# Editing a nanobody against a Klenkia terrae protein

The target was an unannotated protein from Klenkia terrae.

Target sequence: MPAEPVTTEQDCPYLDTAFVEDTVGQQTPTVTTTGIPGGPPPGCTFAKPNGEPALTVEITQAADGVAARTAAVERVAGIGGTAVTDIADGGGIAVGTSQTVLAVADGTLVVVVTVNQESSLQAREITQTVVAAV

Starting nanobody (numbered sequentially, not by an antibody scheme): EVKLVESGGGLVQPGGSLRLSCAASGSTNGAPIMGWYRQTPGKQRDLVADIFLNGKAFYGDSVKGRFTISRDNTKNTVYLQMNSLKPEDTAVYYCYGFGLSGGIYWGQGTQVTVSS

Co-folded model of the target and the binder:
């Protein structure tokens, strides 16, 4: 078995909390990271005062860039997703009534951003910031 | 409803070439992402290559340098030029598209056989 992911309450290494709060319009006092030490950048969860996530970022390492692209499209295809071709190496976005999921490939990384609102704009802005930092 | 129609498969000797075509009907702009997967019996489908409307293309490592994907947006058609074919390229090749309305569209597949 590969090493287990570790979840830690700490700042997200690639997203400033004030930026996140400004972008999603919600207070997120609890930030946790989840990842394998020495592996790809960890995922980050920005939780509201009630403990529910306002924003979740998942980052995974695919075998190659085509696998990353495939995973990004497949992440949203079954939930009504449409294509995103203008962020990183592309993927898709699914805008739902209670959340928006945006998934893209960045090289061999798969970046999945989930906001708890019906907002492609928030999801896009967060995703662009993550891709620029990782 | 978008339908994908593949053509160009067949039997070829190692080192040979084939050109696959996939025409999308029922769509005025074609899918923003189109390409091919391939599948051999007993294995999962593997992404071979895909291409955006703007021409940006991606290739699997095993075909990079040998295969070229292209598209003609005026005909809503995507092409896969397969050069330096190897027996390992033998598979059913499926055209796919990922459209604006969501979901993945699949063609029925075309057999490519590379045999000495």
């Amino acid at each position: 078995m590969p090493a287990e992911p570790v979840t830690t309450e700490q700042d997200c290494p690639y997203l400033d909390t004030a930026f996140v709060e400004d972008t999603v319009g919600q207070q997120t006092p609890t930030v946790t990271t989840t990842g394998i030490p020495g592996g790809p950048p960890p995922g980050c969860t920005f939780a509201k005062p009630n403990g529910e996530p306002a924003l979740t970022v998942e980052i995974t390492q695919a075998a190659d860039g085509v696998a990353a692209r495939t995973a990004a499209v497949e992440r949203v295809a079954g939930i009504g997703g449409t294509a995103v071709t203008d962020i990183a190496d592309g993927g898709g976005i699914a805008v739902g009534t209670s959340q928006t999921v945006l998934a893209v490939a960045d090289g061999t990384l798969v970046v999945v951003v989930t906001v708890n609102q019906e907002s492609s704009l928030q999801a896009r802005e967060i995703t662009q910031t993550v891709v620029a930092a990782v | 409803e978008v339908k994908l129609v593949e053509s160009g498969g067949g039997l070829v000797q190692p080192g040979g070439s084939l050109r696959l075509s996939c025409a999308a009907s029922g769509s005025t702009n074609g899918a923003p992402i189109m390409g091919w997967y391939r599948q051999t019996p007993g294995k999962q489908r593997d992404l071979v290559a895909d291409i955006f409307l703007n021409g940006k293309a991606f290739y699997g490592d095993s075909v990079k340098g040998r295969f070229t994907i292209s598209r003609d947006n005026t005909k809503n058609t995507v092409y896969l030029q397969m050069n330096s074919l190897k027996p390992e390229d033998t598979a059913v090749y499926y055209c796919y598209g990922f459209g604006l309305s969501g979901g993945i569209y699949w063609g029925q597949g075309t057999q490519v056989t590379v045999s000495s």

All structures and effects on binding were computed, not measured, and reflect how a structure prediction model judged the interface.

## 1. F58→Y, F98→L and L100→I

With F58→Y, F98→L and L100→I, the nanobody scored far below the starting sequence. Its F58, in CDR2, had rested against target R69 and D89, while F98, in CDR3, had covered target V73, A77, G81, T82 and A83. The variant could not be placed reliably. Losing the broad F98 ring plausibly mattered more than changing the peripheral L100.

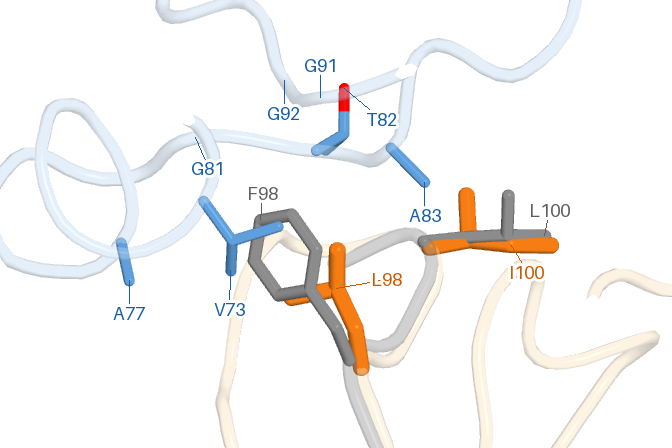
F98→L and L100→I overlaid on the earlier pose near target V73, A77 and T82, with old side chains gray, new ones orange and target residues blue. In every panel, a dashed line is a polar contact in that particular model; a bond that most other predictions lack is treated as absent in the text.

## 2. K56→R and I104→K

The pair K56→R and I104→K came out far behind in the prediction, with no dependable binding geometry. Binder K56 had formed a salt bridge with target D89, and I104 had lain against target V73 and A77. Arginine preserved the positive charge, so the likelier problem was putting lysine on a hydrophobic patch.

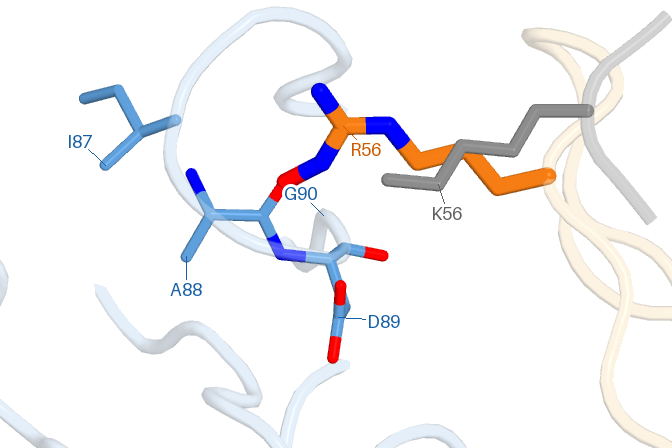
K56→R beside target A88 and D89.

## 3. I33→Q, D50→P and F98→Y

The modelled interface deteriorated sharply after I33→Q, D50→P and F98→Y, and the nanobody's position became uncertain. Binder I33 had touched target A83 and T85, and D50 had paired with target R69. Proline removed that negative charge, while the other edits added polar groups to nonpolar side chains. Any of them could have been responsible.

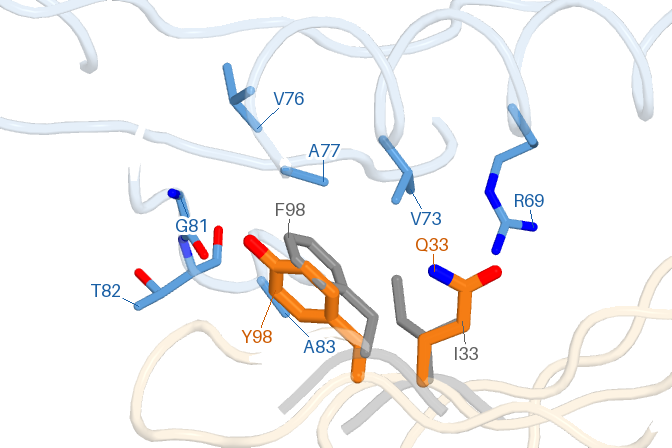
F98→Y and I33→Q overlaid on the earlier pose near target R69, V73 and A83.

## 4. F52→R, F98→W and S101→N

Combining F52→R, F98→W and S101→N gave much weaker predicted binding and no trustworthy placement. Binder F52 had leaned on target R69, T85, D89 and G90, so arginine there may have been repelled by R69. Tryptophan may also have crowded the F98 site. Binder S101 had only grazed target T82.

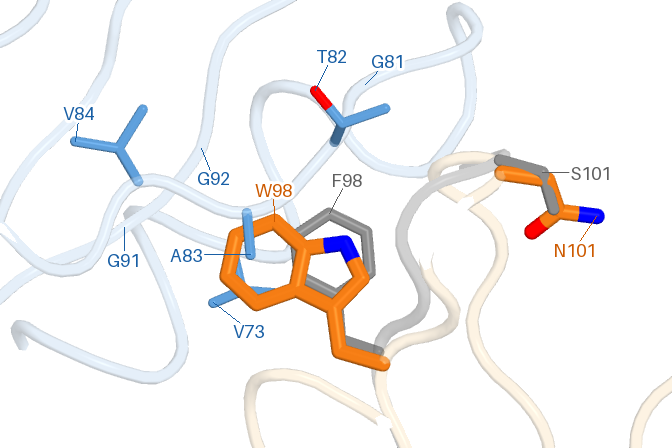
F98→W and S101→N overlaid on the earlier pose near target V73, T82 and A83.

## 5. K56→Y and F98→Y

Two tyrosines, K56→Y and F98→Y, scored far below the parent sequence, and the complex was too uncertain to interpret. The first removed the charge that had paired with target D89. The second added a hydroxyl near target V73 and A77, where burying it without a partner could have been costly.

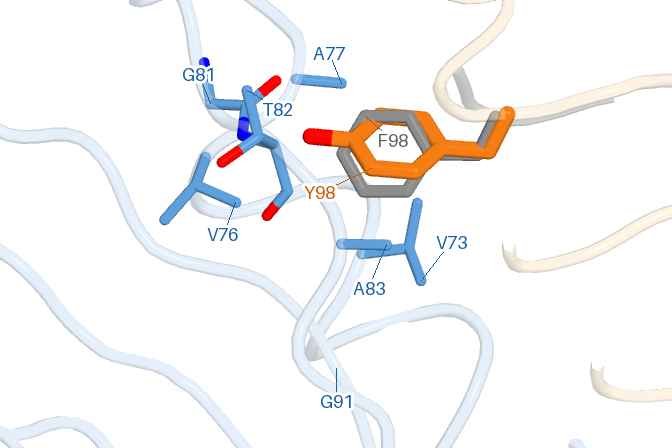
F98→Y overlaid on the earlier pose near target V73, V76 and A77.

## 6. F52→Y and L100→R

F52→Y with L100→R was predicted to bind more weakly. Binder Y52 kept the contacts with target R69 and T85, adding hydrogen bonds to R69 and the backbone of D89. R100, like the leucine, only brushed target T82, and binder Y37 lost its packing against target T70. The extra hydrogen bonds did not deliver a gain, and the contacts left the cause unclear.

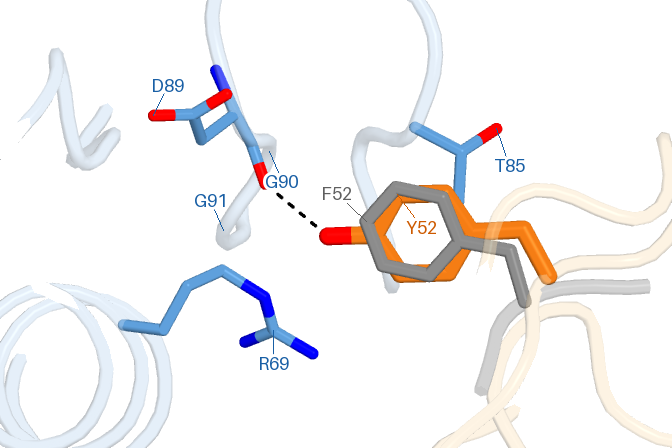
F52→Y among target R69, T85 and D89.

## 7. F52→H and F98→L

After F52→H and F98→L, the design fell far behind in the prediction and lacked a credible docked arrangement. Both binder phenylalanines had made broad contacts, one around target R69 and T85, the other around target V73 and A83. Smaller replacements may have covered those surfaces less well.

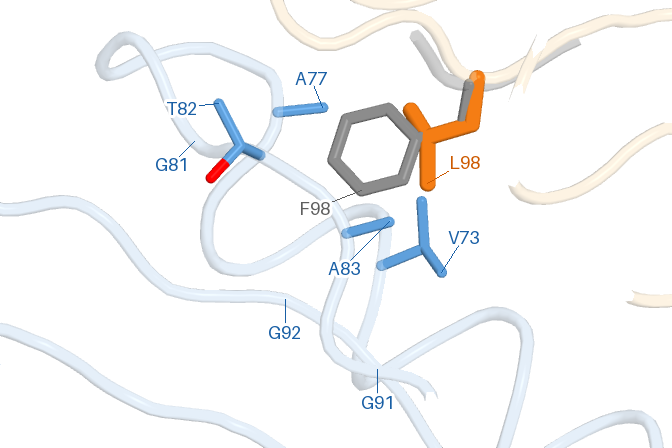
F98→L overlaid on the earlier pose near target V73, A77 and A83.

## 8. K56→R and L100→D

The modelled interface improved with K56→R and L100→D, and this variant became the parent sequence. Binder R56 kept the salt bridge to target D89, settled against that residue and added a hydrogen bond to the backbone of target A88. D100 remained at the fringe of target T82.

Arginine's broad guanidinium group can reach a carboxylate and a backbone carbonyl together, making it the likelier contributor, though it was not tested alone. The result also cast suspicion on I104→K in step 2.

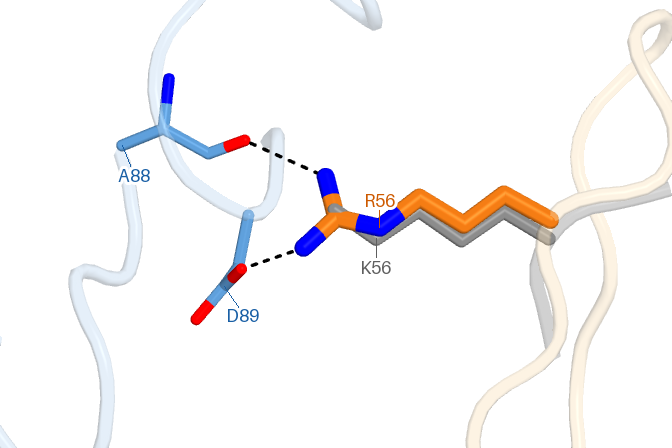
K56→R with target A88 and D89.

## 9. F52→L, L53→V and F58→A

The CDR2 edits F52→L, L53→V and F58→A scored above the parent sequence and were all carried forward. Binder L52 retained the contacts with target R69 and T85, so a ring was not required there. V53 just reached target T85, and A58 met target G65 and V66 instead of R69 and D89.

Elsewhere, binder R45 gained a salt bridge to target E74, I33 traded target T85 for R69 and G91, and Y37 lost its hydrogen bond to target T70. Smaller side chains may have let the nanobody sit differently.

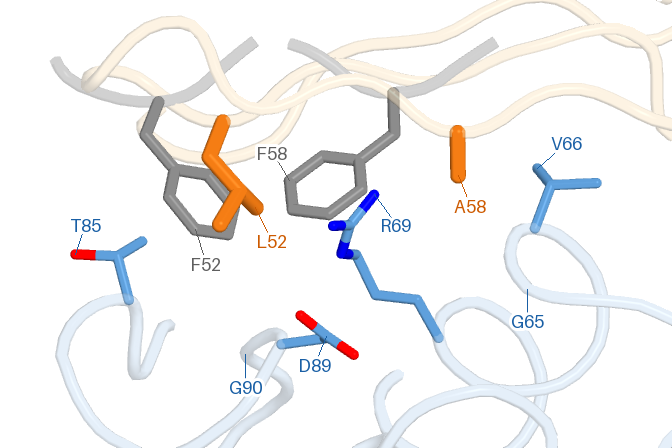
F52→L and F58→A near target G65, V66, R69 and T85.

## 10. L52→E, V53→L and R56→K

Predicted binding was far weaker with L52→E, V53→L and R56→K, and no reliable complex emerged. The last two edits restored starting residues, giving up the arginine that had reached the backbone of target A88. Glutamate was the newcomer: despite nearby target R69, it may have suffered from partial burial or repulsion by target D89.

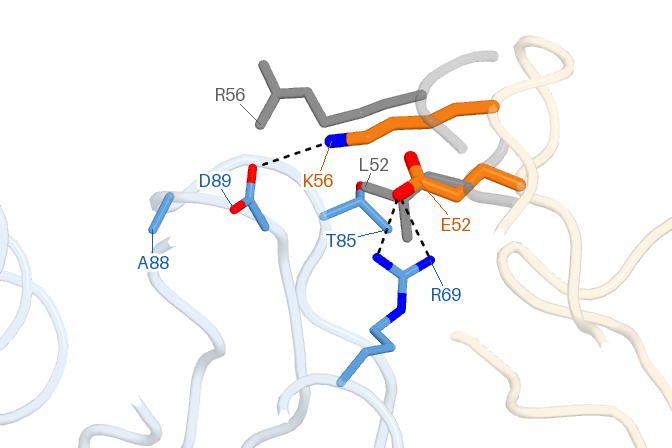
L52→E and R56→K near target R69, T85, A88 and D89.

## 11. Y59→R and D100→A

Y59→R and D100→A scored about level with the parent sequence and were not kept. Before and after, binder position 59 only skimmed target D64 and V66, as position 100 did target T82. Binder N54 gained a hydrogen bond to the backbone of target T85 without evident benefit. The charge on D100 appeared dispensable.

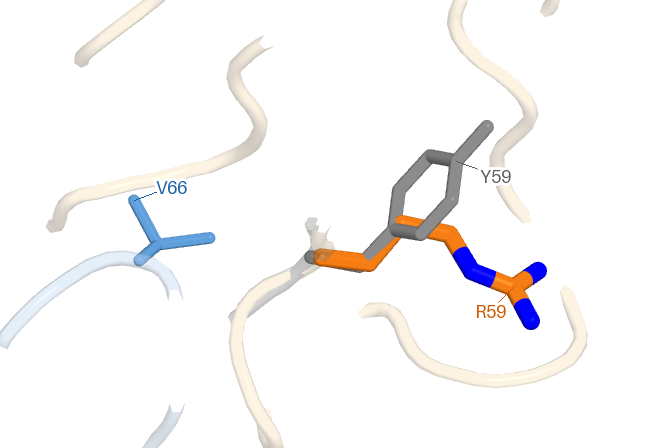
Y59→R beside target V66.

## 12. Y59→Q and F98→A

With Y59→Q and F98→A, the modelled interface deteriorated severely, leaving the binding orientation unresolved. Binder Y59 had been marginal, whereas F98 had spanned the target from helix residues V73, V76 and A77 to loop residues G81, T82 and A83. Alanine's methyl group probably left most of that surface uncovered.

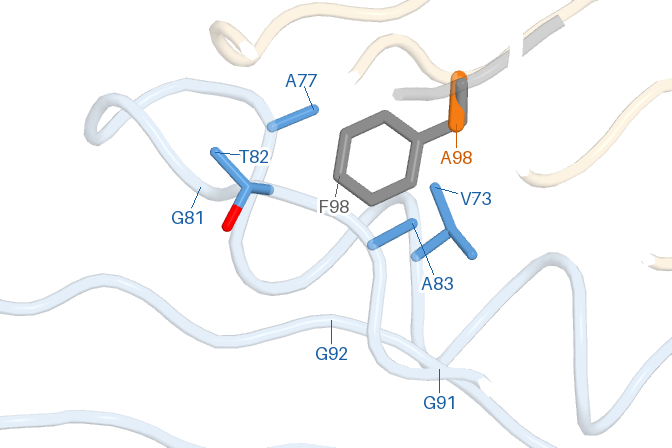
F98→A facing target V73, A77, G81, T82 and A83.

## 13. Y59→E and G102→L

Y59→E and G102→L came out ahead in the prediction and entered the parent sequence. Binder E59 made only glancing contact with target V66, and L102, like the glycine, had no persistent partner. Elsewhere, binder D61 gained contact with target D64, and S101 with target G80, while I33, L47 and A58 lost contacts with target R69, V66 and G65, respectively. The edited residues' own contacts did not explain the gain, which may have been indirect.

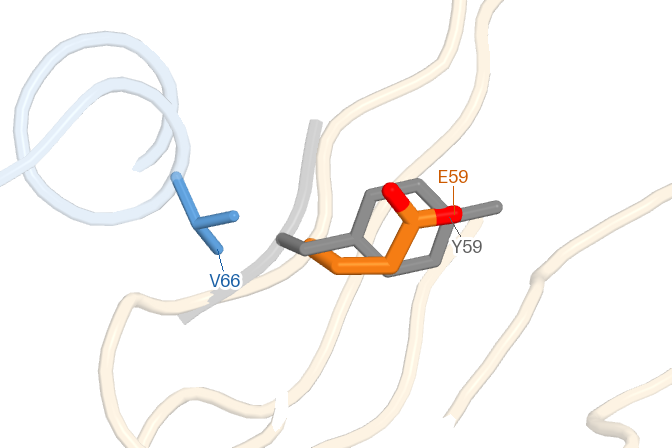
Y59→E beside target V66.

## 14. V53→I, F98→V and G99→S

The variant carrying V53→I, F98→V and G99→S scored below the parent sequence. Binder I53 still lay against target T85, but V98 scarcely reached target V73 and lost the ring's other contacts. The backbone hydrogen bond between binder G99 and target A83 also disappeared, perhaps because it relied on glycine's flexibility. New contacts elsewhere, including binder L52 with target D89, did not compensate.

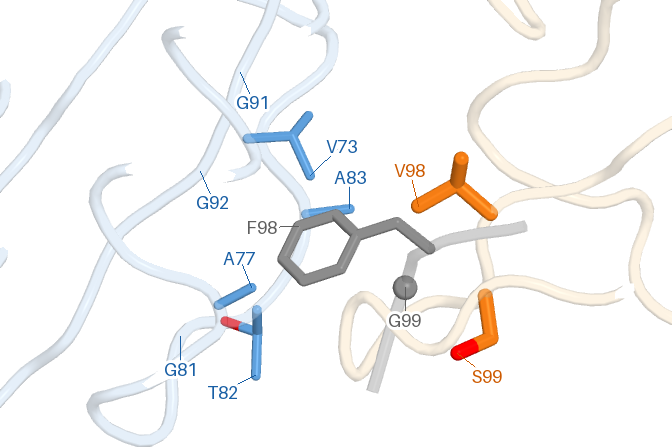
F98→V and G99→S near target V73, A77 and A83.

## 15. I33→V and V53→A

Shortening two side chains through I33→V and V53→A weakened predicted binding greatly. Binder I33 had nestled against target A83 and G91, whereas valine only grazed target V73 and A83. A53 lost the contact with target T85, and binder S101 and I104 lost target G80 and A77, respectively. Side-chain reach seemed to matter at one or both edited positions.

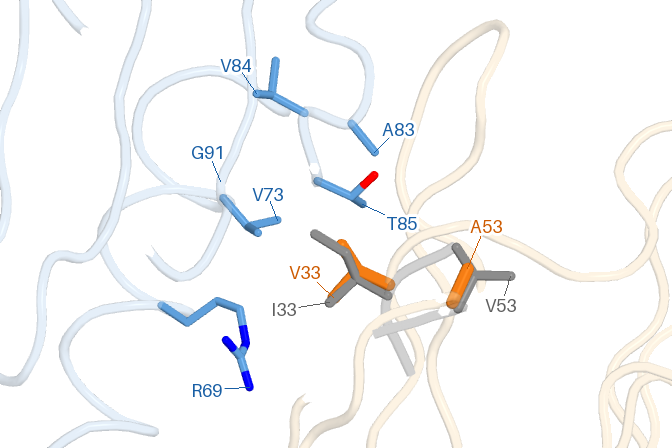
I33→V and V53→A near target A83, T85 and G91.

## 16. L52→N, F98→L and D100→E

Together, L52→N, F98→L and D100→E scored far below the parent sequence, with no convincing fit to the target. Asparagine put a polar amide where leucine had met target R69 and T85, and the ring over target V73 and A83 was again removed. Either seemed a likelier cause than lengthening the binder's peripheral D100.

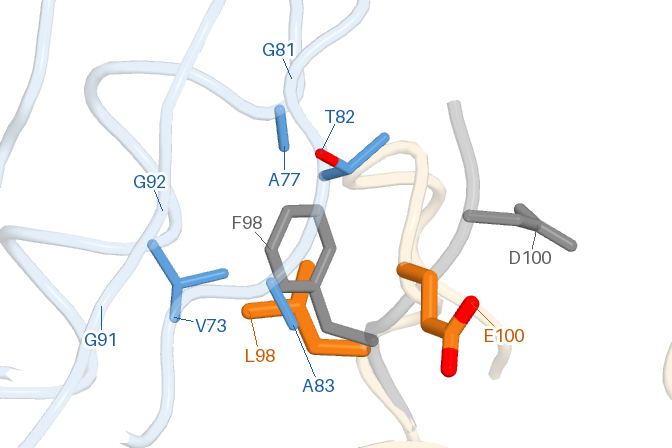
F98→L and D100→E overlaid on the earlier pose near target V73, G81, T82 and A83.

## 17. R56→V and A58→V

R56→V and A58→V left the design far behind in the prediction. Binder V56 lost both the salt bridge to target D89 and the hydrogen bond to target A88, merely brushing target R69. V58 gained contact with target G65 and V66, but that apparently could not replace arginine's polar interactions.

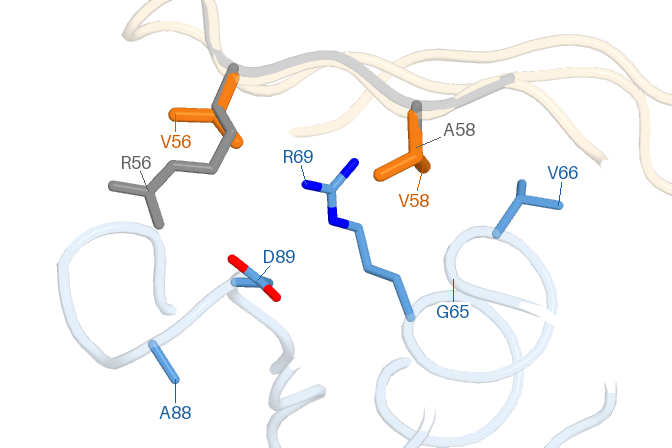
R56→V and A58→V near target G65, V66, A88 and D89.

## 18. V53→I, F98→Y and D100→F

The modelled interface deteriorated greatly with V53→I, F98→Y and D100→F. Binder I53 kept target T85 and F100 settled onto target T82. Y98, however, held only target V73 and A77, losing G81, T82 and A83, while binder I33 lost target A83 and G91. The added hydroxyl may have displaced the ring from the target loop, although bulky F100 could also have contributed.

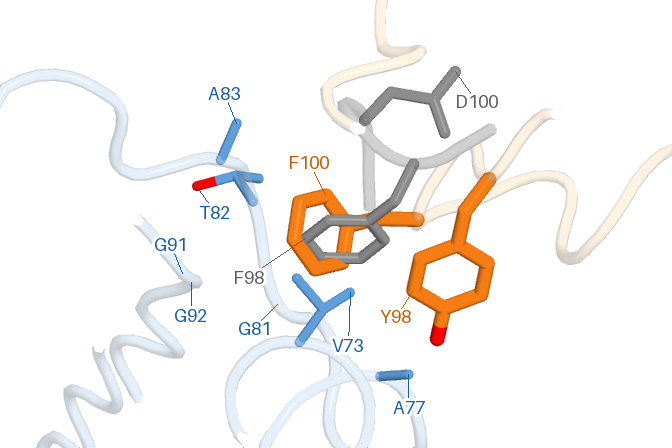
F98→Y and D100→F near target V73, A77, T82 and A83.

## What the predictions favored

The best design came from step 13 and scored far above the start, with a confidently modelled interface. It carried F52→L, L53→V, K56→R, F58→A, Y59→E, L100→D and G102→L.

Final sequence: EVKLVESGGGLVQPGGSLRLSCAASGSTNGAPIMGWYRQTPGKQRDLVADILVNGRAAEGDSVKGRFTISRDNTKNTVYLQMNSLKPEDTAVYYCYGFGDSLGIYWGQGTQVTVSS

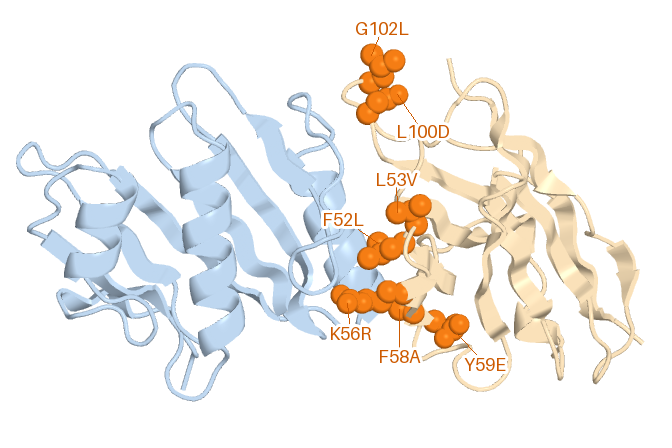
The final complex, with the target pale blue, the binder pale orange and side chains that differ from the start as orange spheres.

The predictions favored phenylalanine at binder position 98, bridging the target's helix at V73 and A77 and its loop from G81 to A83. Every variant replacing it fell behind, although each carried other edits too. Around it, they favored isoleucine at 33 against target A83 and G91, isoleucine at 104 against target V73 and A77, and glycine at 99 for a backbone hydrogen bond to target A83.

In CDR2, the preferred combination was leucine at 52 and valine at 53 against target T85, a small residue at 58, and arginine at 56 engaging target A88 and D89. Binder D50 and R45 supplied opposite charges for target R69 and E74. Positions 59 and 100 lay at the edge and appeared more tolerant.

The predictions disfavored designs that shortened binder positions 33 and 53 together, removed the charge at 50 or 56, put a polar or charged residue at 52, or placed lysine at 104. Extra contacts elsewhere never made up for disturbing F98 and its surroundings.